A nanobody against a C3H1-type domain-containing protein

How do you cover a greasy surface that is studded with charge? Our site, on a C3H1-type domain-containing protein from Gnathostomata, is largely helical, with leucines and a valine lying among glutamates. Burying nonpolar side chains is favorable, but stripping water from the neighboring carboxylates has a cost.

Here is the target: MGYHCWLCGKNSNSEKQWAKHITSEKHKDKVFNSEDDQSCWQHRFPMGEFRLCERQRKNGCPDGDKCRFAHSQSELEEWVERKELMNLKLAKARKDMLISPDDDDFGKYSFLMKDLN

And here is the starting nanobody: QVQLVESGGGSVQAGGSLRLSCAASGVTVRIFREGWFRQAPGKQREFVAAIFISLGITYYADSVKGRFTITRDNAKNTMYLQMDSLKPEDTAVYYCNARTISVYEPSQDYWGQGTQVTVSS

Predicted structure:
Amino acid sequence: MGYHCWLCGKNSNSEKQWAKHITSEKHKDKVFNSEDDQSCWQHRFPMGEFRLCERQRKNGCPDGDKCRFAHSQSELEEWVERKELMNLKLAKARKDMLISPDDDDFGKYSFLMKDLN
Amino acid sequence: QVQLVESGGGSVQAGGSLRLSCAASGVTVRIFREGWFRQAPGKQREFVAAIFISLGITYYADSVKGRFTITRDNAKNTMYLQMDSLKPEDTAVYYCNARTISVYEPSQDYWGQGTQVTVSS
Repeated sequence: MGYHCWLCGKNSNSEKQWAKHITSEKHKDKVFNSEDDQSCWQHRFPMGEFRLCERQRKNGCPDGDKCRFAHSQSELEEWVERKELMNLKLAKARKDMLISPDDDDFGKYSFLMKDLN
Repeated sequence: QVQLVESGGGSVQAGGSLRLSCAASGVTVRIFREGWFRQAPGKQREFVAAIFISLGITYYADSVKGRFTITRDNAKNTMYLQMDSLKPEDTAVYYCNARTISVYEPSQDYWGQGTQVTVSS
């Protein structure tokens, strides 16, 4: 009897080995960066709310790449669509037990985990 | 207000095909994701397929992958679900769904009234 991670193509031969796999950084990166999402967003990664920045619309945003808001309609659409696609993939990963219930270290991906509950 | 109207449901023998349509009207804001869900009697509504409009990406539930294909005609604001190799367990009411994005309002979820698909042995 074994465990298979369809995301990473890895077999584990024990519950202990499996638990180590699904909490590893390599596995977590695969959960959040499947080939459909790729690690390179065309625009900067969202760091806050999914709304347009009023300052960028007017005369340019002084916060630049650190701004919490999207700096174009195209950027906002990418953020929203990729988040929704990730939520579907994360729901499947939870159903398949590829996310450990005891693990709460998701770094920059933490905002996606709050939408799964 | 966005209104979604499904069509194309009906009865078919196992192994057959159907094509569902979902026409959107009253679209004054951008739809960014459309999808199909289904509900069999006595069961919870389950996800079937989604299409992400700007990304051009489709995503399918495992139970239908390889048999169903979601497409969209952007000029007509109409989404399609081609269902091939149908099985009795595909019998359900099928609902189309759209999620919108707006500059000034929260995103909204819209649902059609549903269309019955019946697959007999």

All structures are modelled, and every effect on binding we discuss comes from a computed interface score, with no experiment behind it. Numbering is sequential along each chain and follows no antibody scheme.

At the start, the binder's CDR2 lies along a helix, with F52 against target E81, E84, L85 and L88, and Y59 against L85, L88 and K89. Binder S54 hydrogen bonds to target E77 and E81, while binder R30, R99 and D62 form salt bridges with target E77, E84 and K92, respectively. A script chooses the substitutions, always in the binder, and each mutant is compared with the baseline, the best design so far.

1. We begin with R to Y at position 33, A to P at 50, F to Y at 52 and Y to L at 59, and the mutant is inferior by the score. It cannot be placed reliably, so only the old contacts guide us. Binder F52 and Y59 both cover target L85 and L88, and disturbing both rings may be the problem.

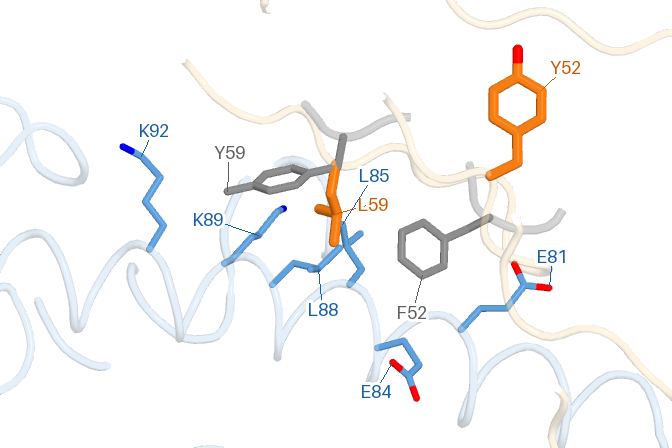
Y to L at 59 and F to Y at 52, overlaid on the baseline pose near target E81, E84, L85 and L88, with old side chains gray, new ones orange and target residues blue. In every panel, a dashed line is a polar contact in that particular model; some don't hold up in repeat predictions, and the text doesn't count them.

2. Changing S to N at position 54 and Y to R at 59 is predicted to impair binding greatly. Again the docking is uncertain. The small serine bonds to target E77 and E81, and the tyrosine covers two leucines. A longer amide may not fit the first role, and a charged chain may suit the second poorly.

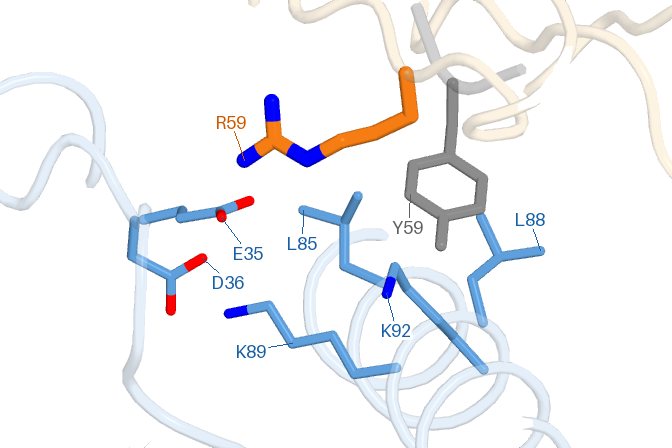
Y to R at 59, with target E35, D36, L85, L88 and K89.

3. R to P at position 30, R to I at 33 and I to T at 101 together prove superior by the score. In CDR1, I33 rests against target E81 and E84, where arginine only grazed E84, and binder D62 settles against target K92. Yet the salt bridge to target E77 disappears, T101 gives up target L76 and V80, and binder F32 leaves E84. The contacts do not readily explain the gain. All three substitutions enter the baseline.

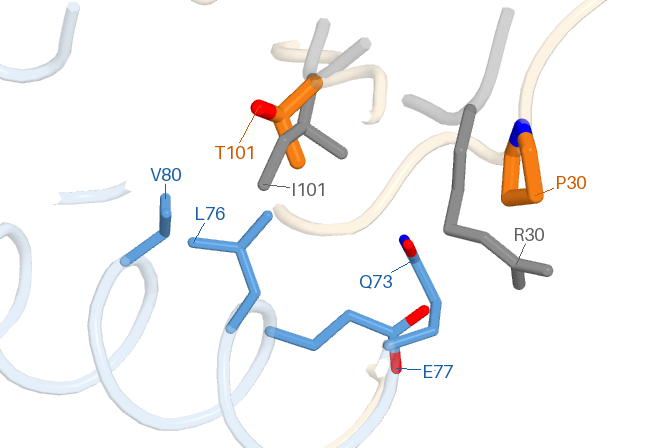
I to T at 101 and R to P at 30, with target L76, E77 and V80.

4. Next come F to K at position 32, F to V at 52, I to R at 53 and S to W at 102, with a large predicted impairment of binding. No dependable complex emerges. Removing two rings that lie against target E81 could explain this, as could crowding from the bulkier residues at 53 and 102.

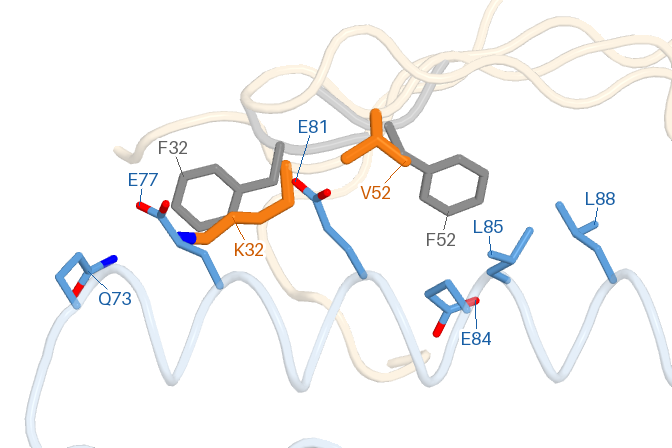
F to V at 52 and F to K at 32, overlaid on the baseline pose near target E77, E81, E84, L85 and L88.

5. With P to Q at position 30 and I to Y at 33, the score is essentially unchanged. Glutamine adds a hydrogen bond to target E77, while tyrosine keeps the contact with E84 but loses E81. These effects may cancel, or both may be minor. The baseline stays.

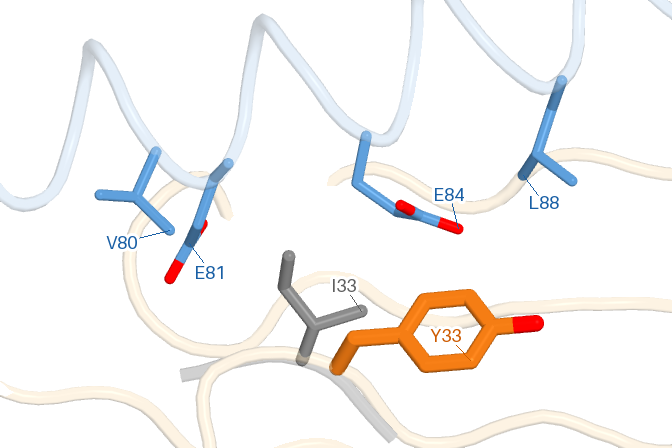
I to Y at 33, with target V80, E81, E84 and L88.

6. Y to R at position 59, paired with R to Q at 99, is predicted to impair binding. R59 forms salt bridges with target E35 and D37 and still touches L85 and L88, but leaves K89. In CDR3, Q99 cannot keep the salt bridge to target E84, and binder K65 loses its own to target D36. The new charge pairs apparently do not repay the loss of the ring and the old pairs.

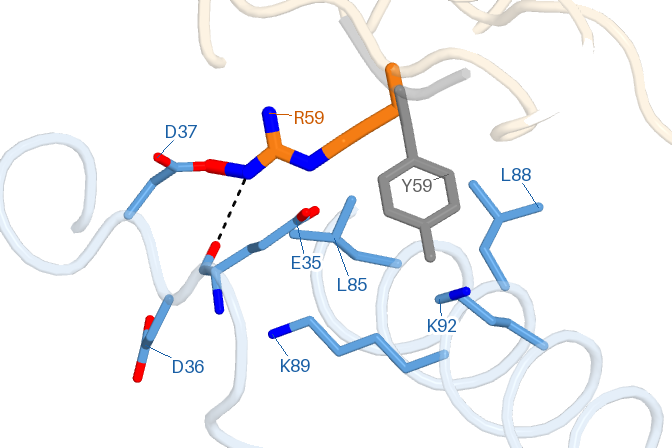
Y to R at 59, with target E35, D37, L85, L88 and K89.

7. Now take P to Q at position 30, L to Y at 55, T to L at 101 and P to R at 106, a combination predicted to improve binding. Binder L55 lay against target E81 and R82. Tyrosine instead reaches C40, W41 and Q42 and hydrogen bonds to E78, and binder I57 joins it at C40 and W41. L101 restores nonpolar contact with target L76 and V80, while Q30 and R106 make only glancing contacts. The broader interface plausibly outweighs lost polar contacts, including binder S54's bond to target E77. All four substitutions are carried forward.

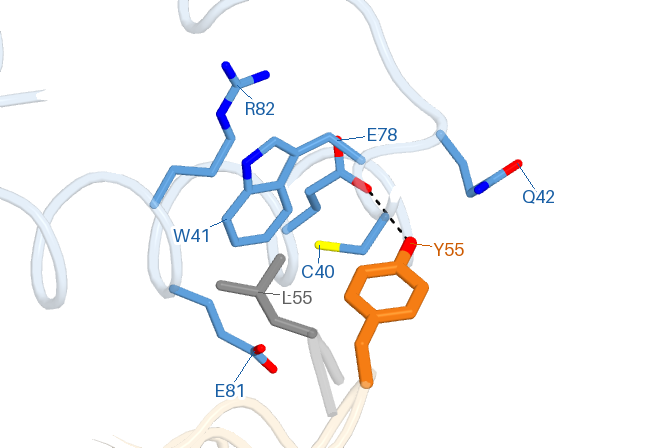
L to Y at 55, with target C40, W41, Q42, E78, E81 and R82.

8. The mutant with Y to G at position 55, L to V at 101, V to I at 103 and S to H at 107 is far inferior by the score. Glycine abandons the patch around target W41 and the bond to E78. The shorter V101 reaches target V80 but misses L76, and H107 loses serine's hydrogen bond to target N117. The missing ring is a likely contributor, though several contacts go at once.

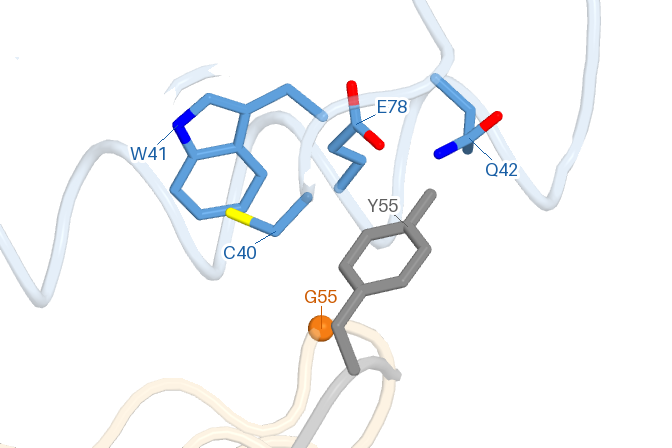
Y to G at 55, with target C40, W41, Q42 and E78.

9. F to Y at position 52 and Y to V at 55 are predicted to impair binding severely. The model finds no trustworthy arrangement. Valine lacks the tyrosine's reach and hydroxyl, while an added hydroxyl at 52 may fit badly between the target's glutamates and leucines.

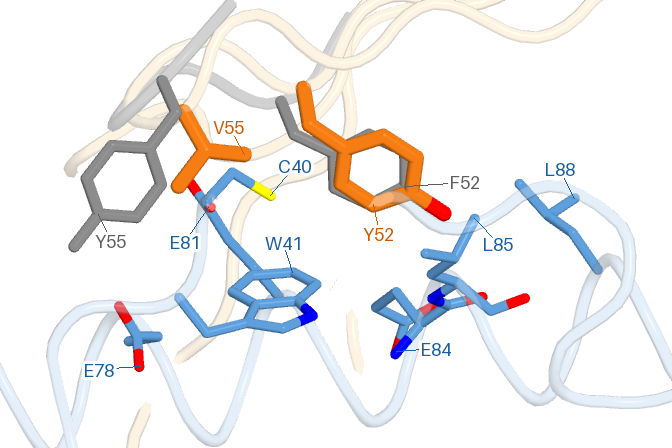
F to Y at 52 and Y to V at 55, with target W41, E78, E81, E84, L85 and L88.

10. For I to Y at position 33 with E to G at 105, the score is superior. Both new residues make only light contact, Y33 with target L88 and G105 with target F50 and L116. Nearby, binder S107 gains a backbone-to-backbone hydrogen bond with L116. Glycine may let CDR3 settle closer, and it removes a negative charge near an acidic site, but its effect is not isolated. Both substitutions join the baseline.

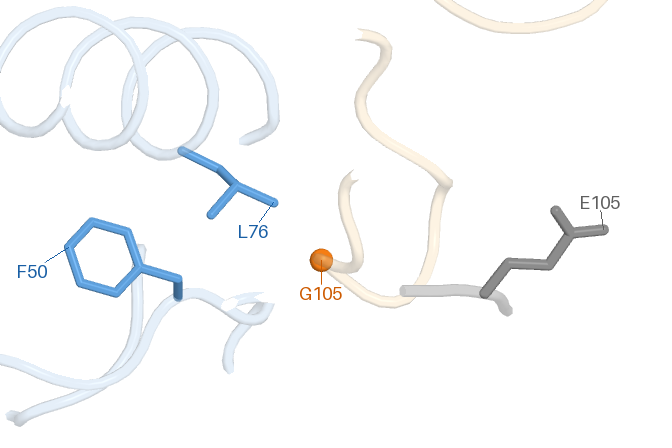
E to G at 105, with the earlier binder overlaid on the new pose near target F50 and L76.

11. Q to R at position 30, L to I at 101, G to A at 105 and R to P at 106 yield a much inferior score. The binding mode is unresolved. Proline removes R106's hydrogen bond to the backbone of target N117 and, along with alanine, could restrict CDR3. The other two substitutions restore starting residues, and we cannot apportion blame.

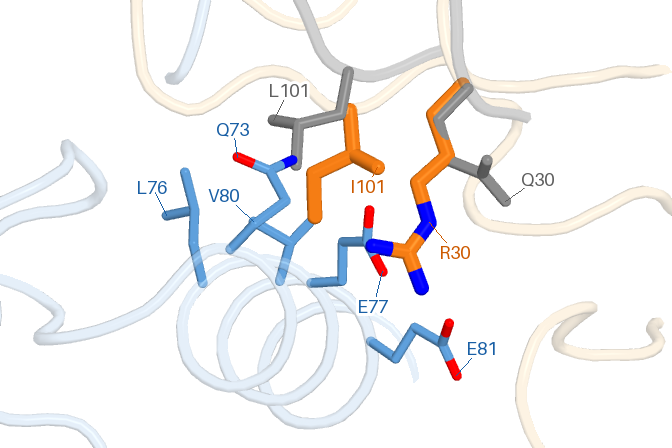
L to I at 101 and Q to R at 30, overlaid on the baseline pose near target L76, E77 and V80.

12. Substituting F to I at position 32 and Y to Q at 55 is predicted to impair binding sharply. I32 retains the same partners, target V80, E81 and E84. Q55 keeps the hydrogen bond to target E78 and the contact with W41, but loses C40 and Q42. Hydrogen bonds from binder S54, R106 and S107 also disappear. Bonding to E78 seems insufficient to replace a broad aromatic ring.

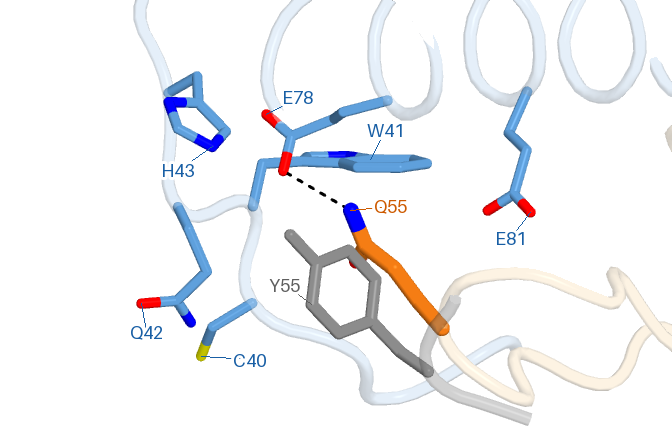
Y to Q at 55, with target C40, W41, Q42 and E78.

13. This mutant carries F to V at position 32, Y to H at 33 and Y to L at 55, and is inferior by the score. V32 trades target V80, E81 and E84 for E77, though H33 picks up both glutamates. L55 returns to target E81 and R82, and binder I57 lets go of C40 and W41. Several polar contacts form elsewhere, but apparently do not compensate.

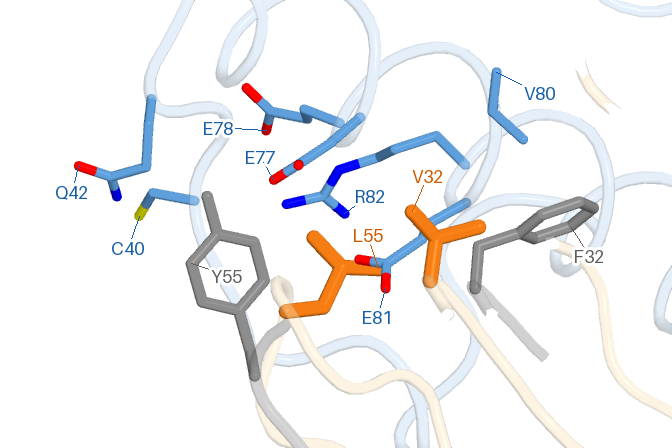
Y to L at 55 and F to V at 32, with target C40, Q42, E77, V80, E81 and R82.

14. Binding is predicted to be impaired by F to Y at position 32, Y to L at 55, Y to H at 104 and S to L at 107. Y32 loses target E84, and both L55 and binder I57 again miss the W41 patch. In CDR3, H104 has no lasting partner, L107 touches target L116 without the backbone bond, and binder R106 loses its bond to target N117. Both edges of the interface seem to loosen.

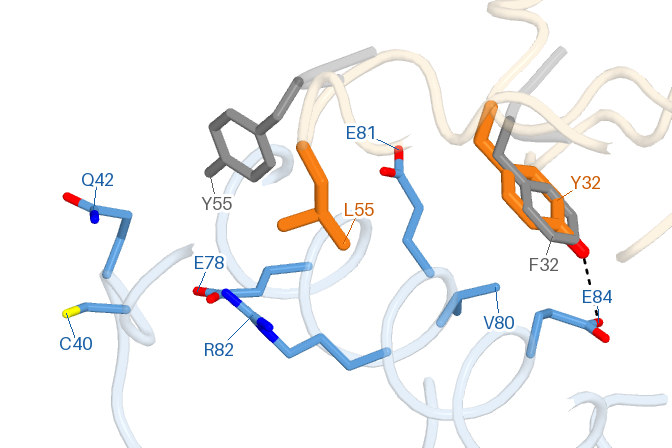
Y to L at 55 and F to Y at 32, with target C40, Q42, E78, V80, E81 and R82.

15. F to L at position 52, S to R at 54 and V to I at 103 make a mutant far inferior by the score. Its placement is too uncertain to read contacts. Leucine may not match the ring's flat coverage of the helix. Arginine complements target E81 in charge, but may be too large for the serine's place.

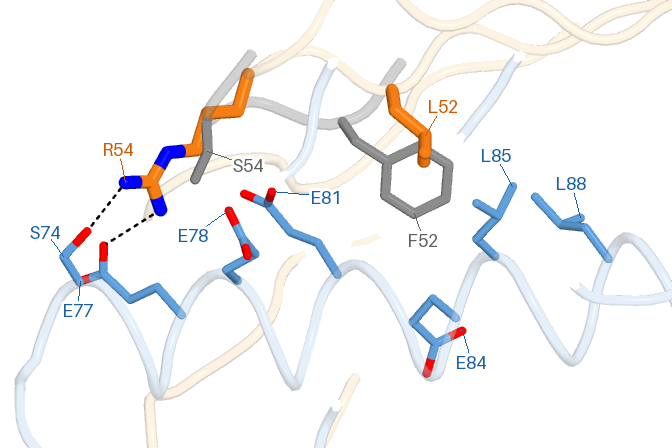
F to L at 52 and S to R at 54, with target E77, E78, E81, E84, L85 and L88.

16. With Y to W at position 59, R to H at 99 and R to H at 106, we see a large predicted impairment of binding. No convincing pose results. Histidine is shorter than arginine and mostly neutral, so it probably sustains neither the salt bridge to target E84 nor the bond to N117. Tryptophan may also fit poorly against target L85 and L88.

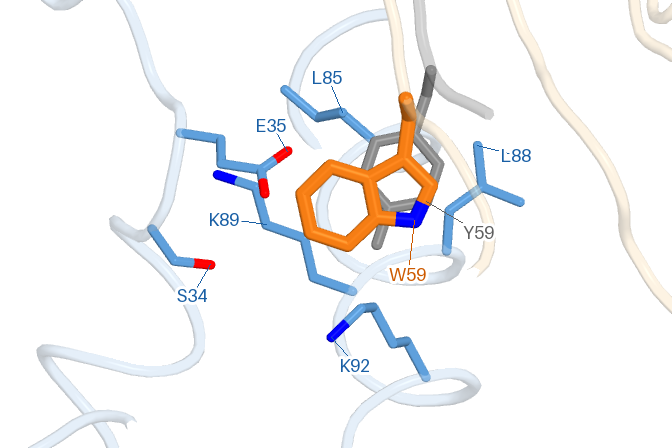
Y to W at 59, with target E35, L85, L88 and K89.

17. S to F at position 54 and Y to L at 55 give a greatly inferior score. F54 spreads over target Q42, H43, S74, E77, E78 and E81, keeping the backbone bond to E81 but losing the hydroxyl's. L55 and binder I57 once more miss C40 and W41. Leucine at 55 has accompanied milder losses, so covering carboxylates with a nonpolar ring may add a penalty.

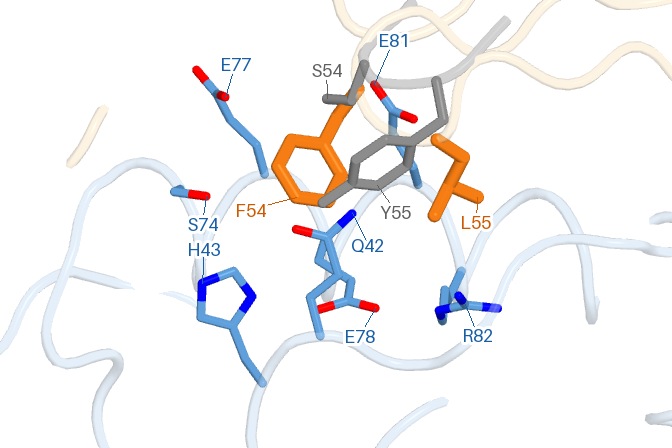
Y to L at 55 and S to F at 54, with target Q42, H43, E77, E78, E81 and R82.

The best design overall is mutant 10, far superior to the start by the score and with a confidently modelled interface. It differs from the start by Q30, Y33, Y55, L101, G105 and R106.

Its sequence is: QVQLVESGGGSVQAGGSLRLSCAASGVTVQIFYEGWFRQAPGKQREFVAAIFISYGITYYADSVKGRFTITRDNAKNTMYLQMDSLKPEDTAVYYCNARTLSVYGRSQDYWGQGTQVTVSS

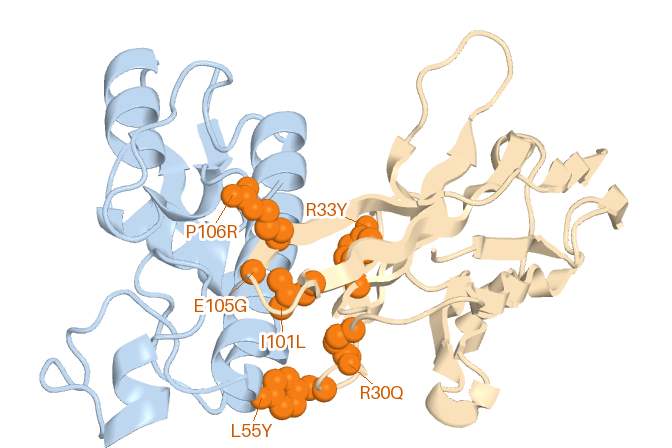
The final complex, with the target pale blue, the binder pale orange and side chains that differ from the start as orange spheres.

So what does this target want? Since substitutions always come in groups, each preference is an inference. The predictions favor aromatic rings along the helix: binder F32 over target V80, E81 and E84, F52 between those glutamates and L85 and L88, and Y59 over both leucines, with framework F47 also on L88. They favor tyrosine at 55, whose ring reaches the target's W41 patch beside binder I57 and whose hydroxyl can bond to E78.

The favored polar contacts are specific: a small serine at 54 for target E81, arginine at 99 for E84, and aspartate at 62 for K92, although it sits near the like-charged D96. In CDR3, the predictions favor leucine at 101 over target L76 and V80, and glycine at 105 followed by R106 and S107, which bond to the target's last two residues. Binder positions 30 and 33 appear more tolerant.

The predictions argue against enlarging 54, shrinking 55, or replacing the rings at 32, 52 and 59, even with other aromatics. On this acidic surface, they favor side chains that fit closely and leave the glutamates a polar partner over added bulk or positive charge alone.